Mutating a minibinder against a lipocalin-like protein

The target is a lipocalin-like domain-containing protein from Cytophagales.

Target sequence: MTRLLFLLFGLALSAAQCEADVDPELSKLDGKWIMYKIGVGYPPPNGPTELVPTEKETLEIDAKERTLIRKVNGVVTESTKIEIGDHPKSSPNPRLALVFLESKTYSFLRIDETKGEISLYQKCPLEAELADGGTFYYKKQ

Starting binder sequence: QTVAAPLLDGRRIRIPEEAAKALERVAEEPGYPAHVLIRVGDNMVIRYHPDGRILVELDGRVFELIRQPDGSVRLRELSEDEQ

A model of the two together, with the target as the first chain:
């Protein structure tokens, strides 16, 4: 009986810790996404402001494990832990960002739940700010 | 805090730690398009030049970021004519 009580106690603690770790904003990203549009950050005169991707890129995001897998044409090109939050250098206004822990970079993130879409600004080192970068648009699969 | 960053000629310069970290990330990333600016703090800007060079402006000085064959990076200070 005492061994069973310890096992139940350990399971309860693990379950509570897992629930506390799920970020509400990150949970909106959970699932599979496919890139469908690229916004050009500095288009040439009379050039296109948007492009159709020439490669098939997907993101597989697990909000509970806080992981992201990027595939290009079915090949894994990135596997990383992620975090979400306001980036400290998002002056003058806070901007939501997705942090890629393995590369120590971030992308500003926009979520459109009504359309089932997200966008990621081009990656930037955590210590820096990037201008004139592209924006990558994904829809939920 | 500052750290020593190596120049191509073997000398070292002191740069903010955040700047050193950003340079490492830039060296590891796929190329950014021309016109992209990466600003680090108040005194460093990394710029992707249309000719393919990665330029680093730091405290009024301009360097080229040089990737070594072993994967490390060094800075080479540019003269006005090279800019």
């Amino acid at each position: 009986m005492t061994r069973l009580l310890f096992l139940l106690f350990g399971l309860a603690l693990s379950a509570a810790q897992c629930e506390a770790d799920v970020d509400p904003e990150l949970s909106k990203l959970d699932g599979k996404w496919i890139m469908y549009k690229i916004g050009v950050g500095y288009p040439p005169p009379n050039g296109p402001t948007e492009l159709v991707p020439t490669e098939k890129e997907t993101l597989e995001i697990d909000a509970k494990e806080r992981t992201l897998i990027r595939k290009v044409n079915g090949v894994v090109t990135e596997s990383t832990k992620i975090e979400i939050g306001d980036h400290p250098k998002s002056s003058p206004n806070p901007r939501l960002a997705l942090v890629f822990l393995e590369s120590k970079t971030y992308s500003f993130l926009r979520i459109d739940e009504t359309k089932g879409e997200i966008s990621l600004y081009q990656k930037c080192p955590l210590e820096a700010e990037l201008a004139d970068g592209g924006t990558f648009y994904y829809k939920k699969q | 805090q500052t750290v020593a960053a190596p120049l191509l000629d073997g000398r070292r310069i002191r740069i903010p730690e955040e700047a050193a970290k950003a340079l490492e990330r830039v060296a590891e990333e796929p190329g950014y398009p021309a016109h992209v600016l990466i600003r680090v703090g108040d005194n460093m800007v990394i710029r992707y030049h249309p000719d393919g060079r990665i330029l680093v402006e730091l405290d009024g000085r301009v360097f080229e970021l040089i990737r070594q064959p072993d994967g490390s990076v060094r800075l080479r200070e540019l003269s006005e004519d090279e800019q």

Every structure and every effect on binding described here is predicted by computation, not measured.

The first candidate, Tyr48Leu in the binder's fourth strand, is predicted to strengthen binding greatly. Neither side chain keeps a contact with the target, but the binder shifts: its Val26 meets target Pro125, and its Tyr32 reaches target Ile38 and Leu51. The smaller leucine may act indirectly, through the binder's own packing. This becomes the working design.

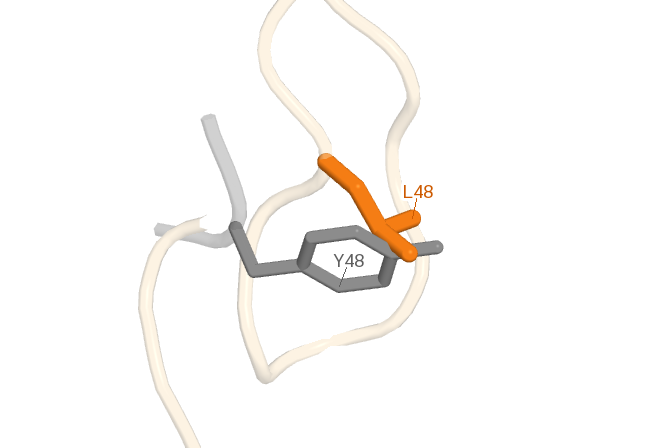
Tyr48Leu, with the old side chain gray and the new one orange; target residues, blue in other close-ups, are too distant to appear. Each close-up shows one of several predicted models, with close polar atoms joined by dashes; only those that persist from model to model count as bonds in the text.

Combining Val36Arg in the third strand with the loop mutations Pro33Glu and Pro50Ala lowers predicted affinity sharply. No reliable bound arrangement emerges. Binder Val36 had rested against target Leu130, where a long, charged arginine may fit poorly, though losing two prolines could also loosen the loops. None is kept.

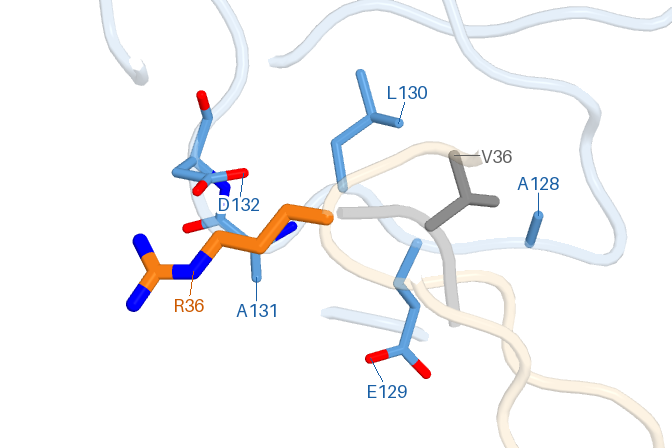
Val36Arg overlaid on the earlier pose, beside target residues Ala128 to Asp132.

Pairing the loop mutation Ala34Phe with Val36Ala leaves predicted affinity about the same. The new ring reaches target Ile38, Gly134 and Phe136, while the shortened residue 36 only grazes target Leu130, and the binder shifts. A gain and a loss may be cancelling. The working design is unchanged.

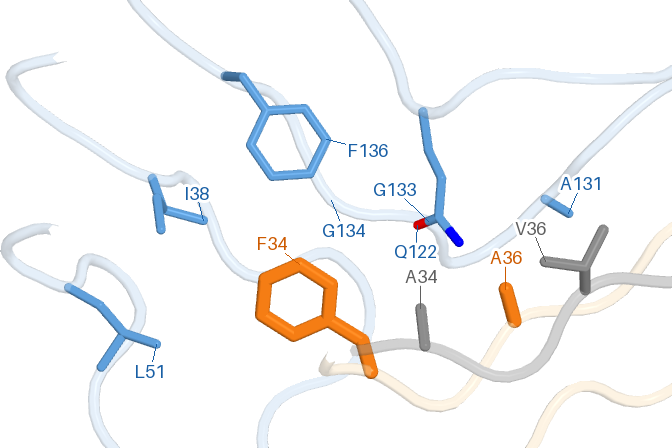
Ala34Phe and Val36Ala among target residues including Ile38, Gln122, Gly134 and Phe136.

Ala34Phe returns with Pro30Glu and Tyr32Ser in the same loop, and the trio is expected to help greatly. Binder Tyr32 had covered target Ile38, Leu51 and Phe136. Now Ser32 hydrogen-bonds to target Gln122, and Phe34 lies against target Ile38, Val40, Leu51 and Gly134, while binder Glu30 has no lasting partner. Serine plausibly makes room for the new ring on this hydrophobic patch, although no mutation can be credited alone. All three join the working design.

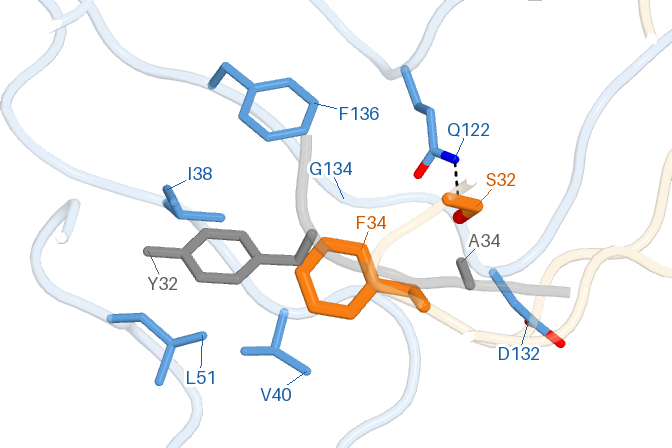
Ala34Phe and Tyr32Ser near target Ile38, Val40, Leu51 and Gln122.

Leu8Glu, in an early binder loop, is predicted to weaken binding. Neither the leucine nor the charged glutamate engages the target steadily, so the contacts offer no explanation. The candidate is set aside.

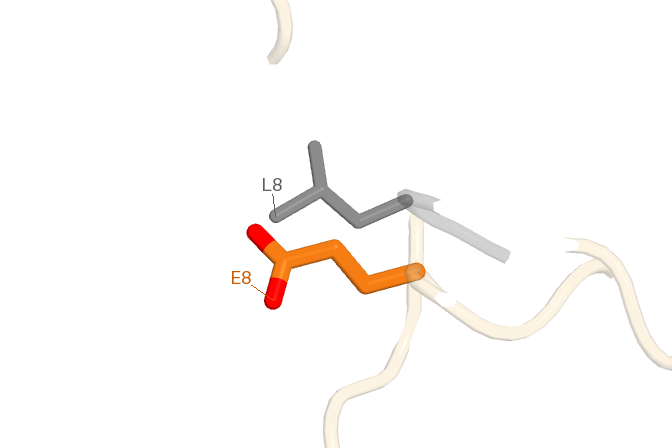
Leu8Glu, with no target residue near enough to draw.

With Ala22Ile and Arg25Tyr in the first helix and Ser32Leu in the following loop, predicted affinity is lower. Ile22 adds contact with target Glu127, but Tyr25 cannot keep arginine's salt bridge to that residue, and Leu32 gives up the hydrogen bond to target Gln122. The lost polar interactions may outweigh the added nonpolar surface. The working design stands.

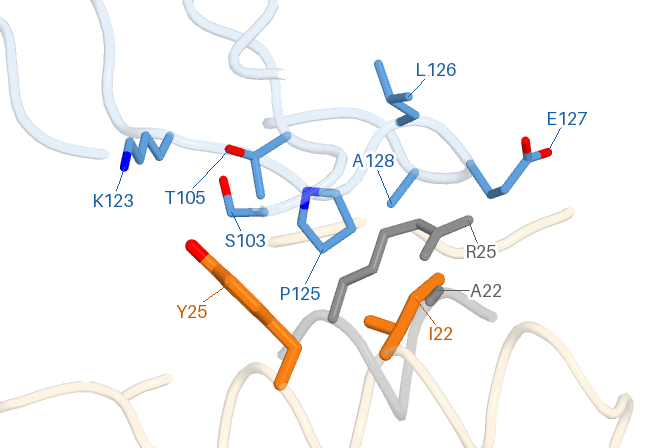
Arg25Tyr and Ala22Ile facing target Thr105, Pro125 and Glu127.

His35Gln, in the loop before the third strand, is expected to hurt badly. Histidine only brushed target Asp132, whereas glutamine leans on target Tyr42. Meanwhile binder Ser32 loses its hydrogen bond, Phe34 leaves target Leu51, and Val36 leaves target Leu130. This rearrangement may be costly, but other contacts form, so the cause is uncertain. Histidine stays.

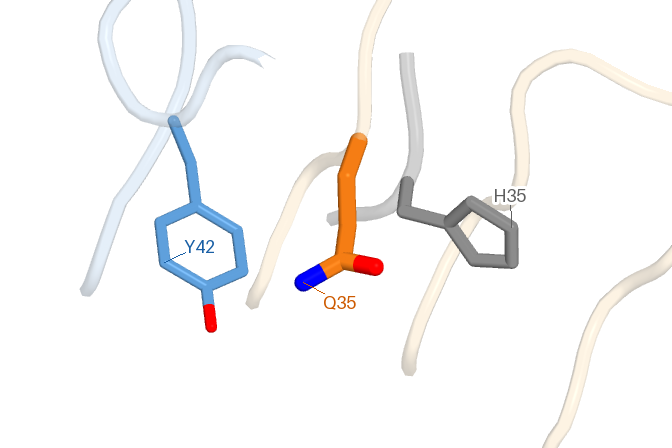
His35Gln beside target Tyr42.

In the binder's first strand, Ala5Val lowers predicted affinity. Neither residue has a stable target contact, yet binder Val36 and Ile38 both come away from target Leu130. The extra bulk may disturb the interface from a distance, and the mutation is dropped.

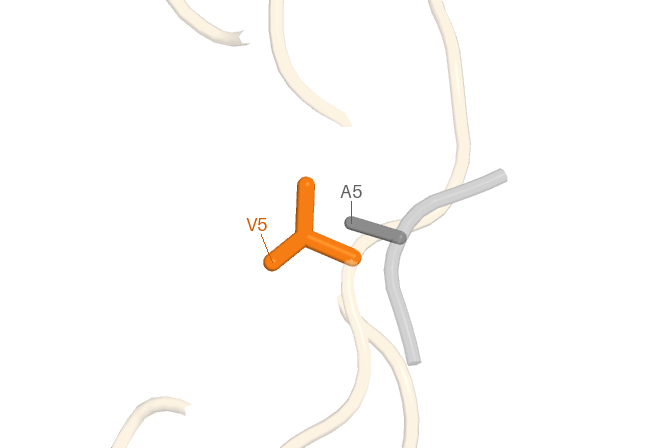
Ala5Val, with no target residue within drawing range.

Tried alone, Val36Ala is predicted to weaken binding. Alanine still touches target Leu130, but probably buries less of it than the branched valine does. That fits the idea that this mutation offset a gain when paired with Ala34Phe. Valine remains.

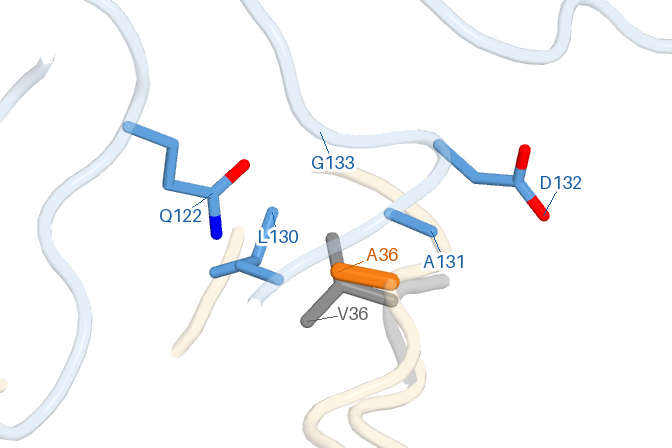
Val36Ala near target Gln122, Leu130 and Ala131.

The next candidate carries Ala22Phe, His35Tyr and Ile38Val, and its predicted affinity is far lower. The complex cannot be modelled with confidence. Binder Ala22, in the helix, and binder Ile38, in the third strand, had both touched target Pro125, so enlarging one and trimming the other might spoil that fit. Tyr35 could also contribute, and all three are discarded.

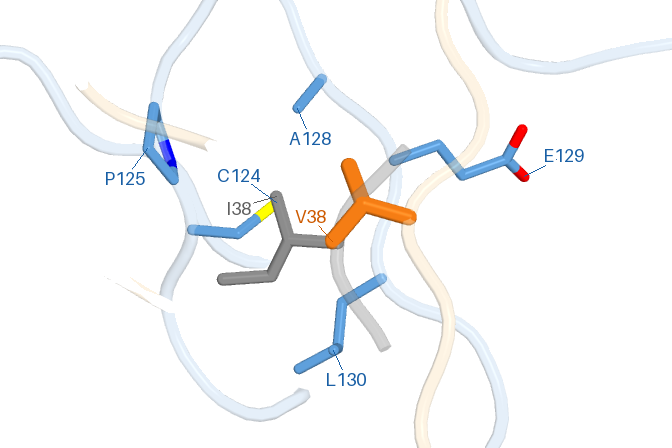
Ile38Val with target Cys124, Pro125 and Leu130.

On its own, Ile38Ala is expected to hurt severely. Again there is no dependable placement on the target. The binder's isoleucine had spanned target Pro125 and Leu130, and a lone methyl group is presumably too small to fill that nonpolar space. The working design keeps isoleucine.

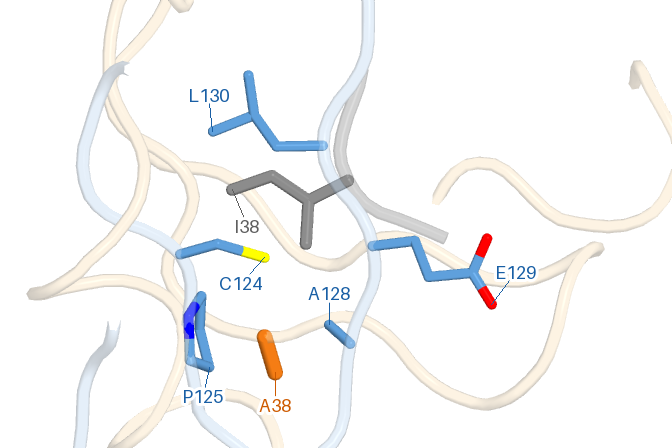
Ile38Ala overlaid on the earlier pose, near target Pro125, Ala128 and Leu130.

Together, the loop mutations Glu29Met and His35Gln and the sixth-strand mutation Arg67Lys make little difference to predicted binding. Met29 trades glutamate's hydrogen bond to target Ser103 and salt bridge to target Lys123 for nonpolar contact with Lys123 and Pro125. Binder Glu30 gains a salt bridge to target Arg70, while Gln35 only skims the target and Lys67 has no steady contact. Since His35Gln alone was so costly, another mutation appears to compensate. The set is not adopted.

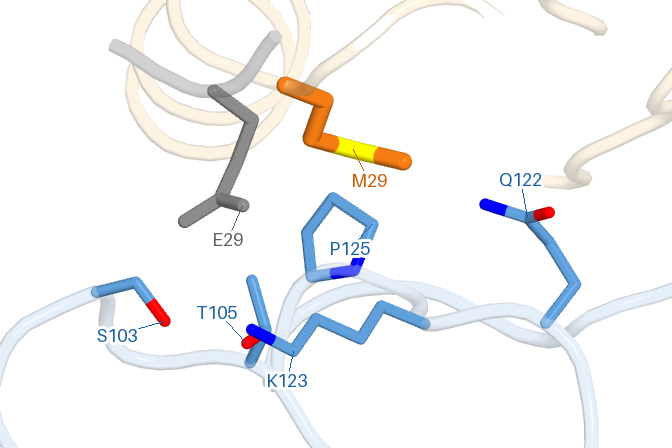
Glu29Met among target Ser103, Thr105, Lys123 and Pro125.

Predicted affinity falls steeply with Ile38Met. Methionine still reaches target Pro125 and Leu130, and the only contact lost is between binder Phe34 and target Leu51, which hardly explains so large a drop. Isoleucine's branched, strand-favoring shape may matter as much as its hydrophobicity, and it stays in place.

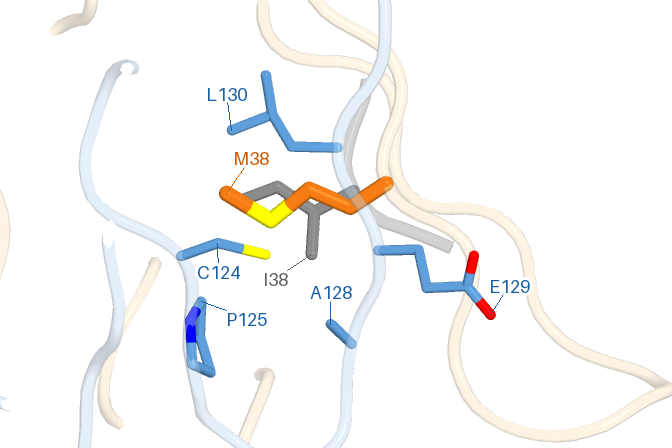
Ile38Met beside target Cys124, Pro125 and Leu130.

Back in the loop, Phe34Asn is predicted to weaken binding greatly. No convincing complex results. The ring had covered target Ile38, Val40, Leu51 and Gly134, a greasy surface that a small polar amide probably cannot cover well. Phenylalanine is retained.

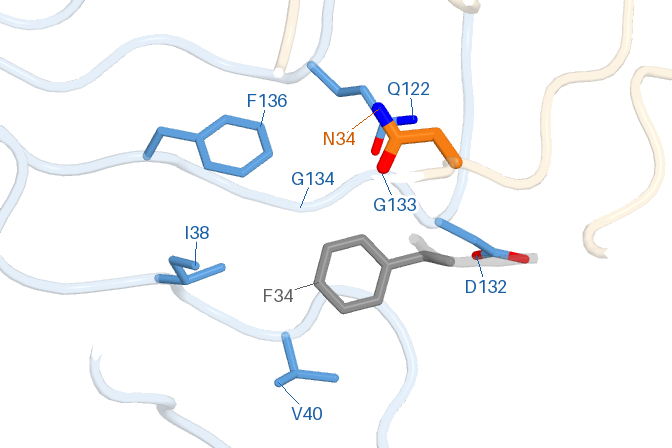
Phe34Asn overlaid on the earlier pose, near target Ile38, Val40 and Phe136.

Leu8Glu and Glu29Met, now combined, are expected to help. Glu8 still makes no lasting target contact. Met29 lies along target Lys123 in place of the salt bridge, binder Glu30 again pairs with target Arg70, and binder Pro33 settles onto target Ile38 and Leu51, although contacts with target Leu130 are lost. Because Leu8Glu alone was unfavorable, Met29 is the likelier contributor, but it is never tested alone. Both enter the working design.

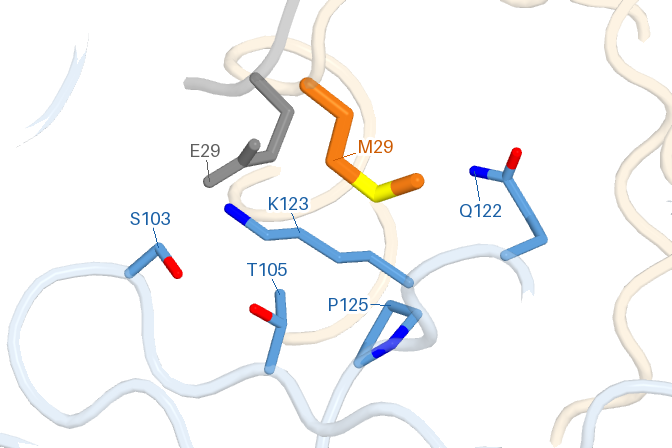
Glu29Met with target Ser103, Thr105, Gln122 and Lys123.

Ala22Asn in the helix with Leu37Phe in the third strand gives much lower predicted affinity. The binder's position becomes uncertain. Its Ala22 had touched target Pro125, and its Leu37 had lain against target Ala131 and Asp132, hydrogen-bonding backbone to backbone. Either a polar group beside the proline or a bulky ring at the strand pairing could be responsible. Neither is carried forward.

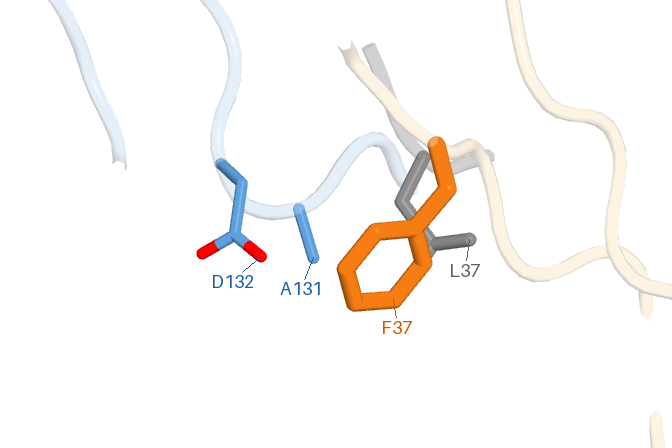
Leu37Phe next to target Ala131 and Asp132.

Phe34Met with Val36Pro is predicted to weaken binding markedly. Met34 keeps target Val40, Gln122 and Gly134 but misses target Ile38, Gly133 and Phe136. Pro36 touches target Leu130 instead of Gln122, and binder Met29 leaves target Lys123. Methionine lacks the ring's broad face, and proline may distort the strand, but their effects cannot be separated. Both are rejected.

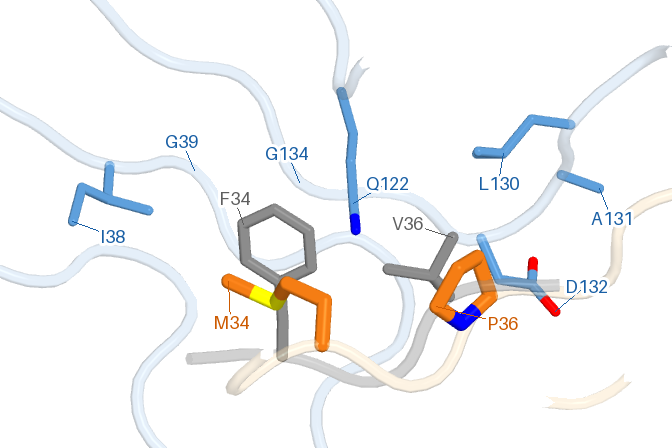
Phe34Met and Val36Pro near target Ile38, Gln122, Leu130 and Gly134.

The best design overall carries Leu8Glu, Glu29Met, Pro30Glu, Tyr32Ser, Ala34Phe and Tyr48Leu, and its predicted affinity is far higher than that of the starting binder.

Final binder sequence: QTVAAPLEDGRRIRIPEEAAKALERVAEMEGSPFHVLIRVGDNMVIRLHPDGRILVELDGRVFELIRQPDGSVRLRELSEDEQ

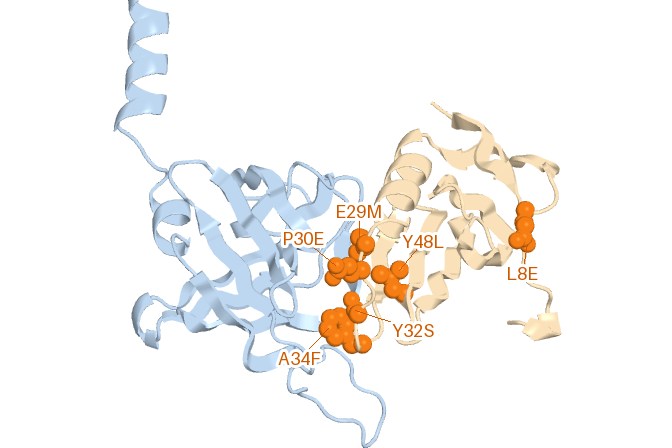
The final complex, with the target pale blue, the binder pale orange and the mutated side chains as orange spheres.

The predictions favor a binder that covers two nonpolar sites. At binder position 34, phenylalanine suits the patch around target Ile38, Val40 and Phe136, accompanied by a small serine at 32 that hydrogen-bonds to target Gln122. At binder position 38, isoleucine suits the surface by target Pro125 far better than alanine or methionine. Alongside, binder Leu37 and Arg39 pair their backbones with the target strand from Glu129 to Asp132, and histidine at 35 and valine at 36 are preferred.

Around this center, the favored design has alanine at 22, methionine at 29 against target Lys123, and salt bridges from binder Arg25 to target Glu127 and from binder Glu30 to target Arg70. The predictions argue against removing the ring at 34 or reshaping residue 38. Less certainly, because these changes came in combinations, they disfavor larger residues at 22, a ring at 37, and arginine or proline at 36. Positions without target contacts matter too, with leucine favored over tyrosine at 48 and alanine over valine at 5.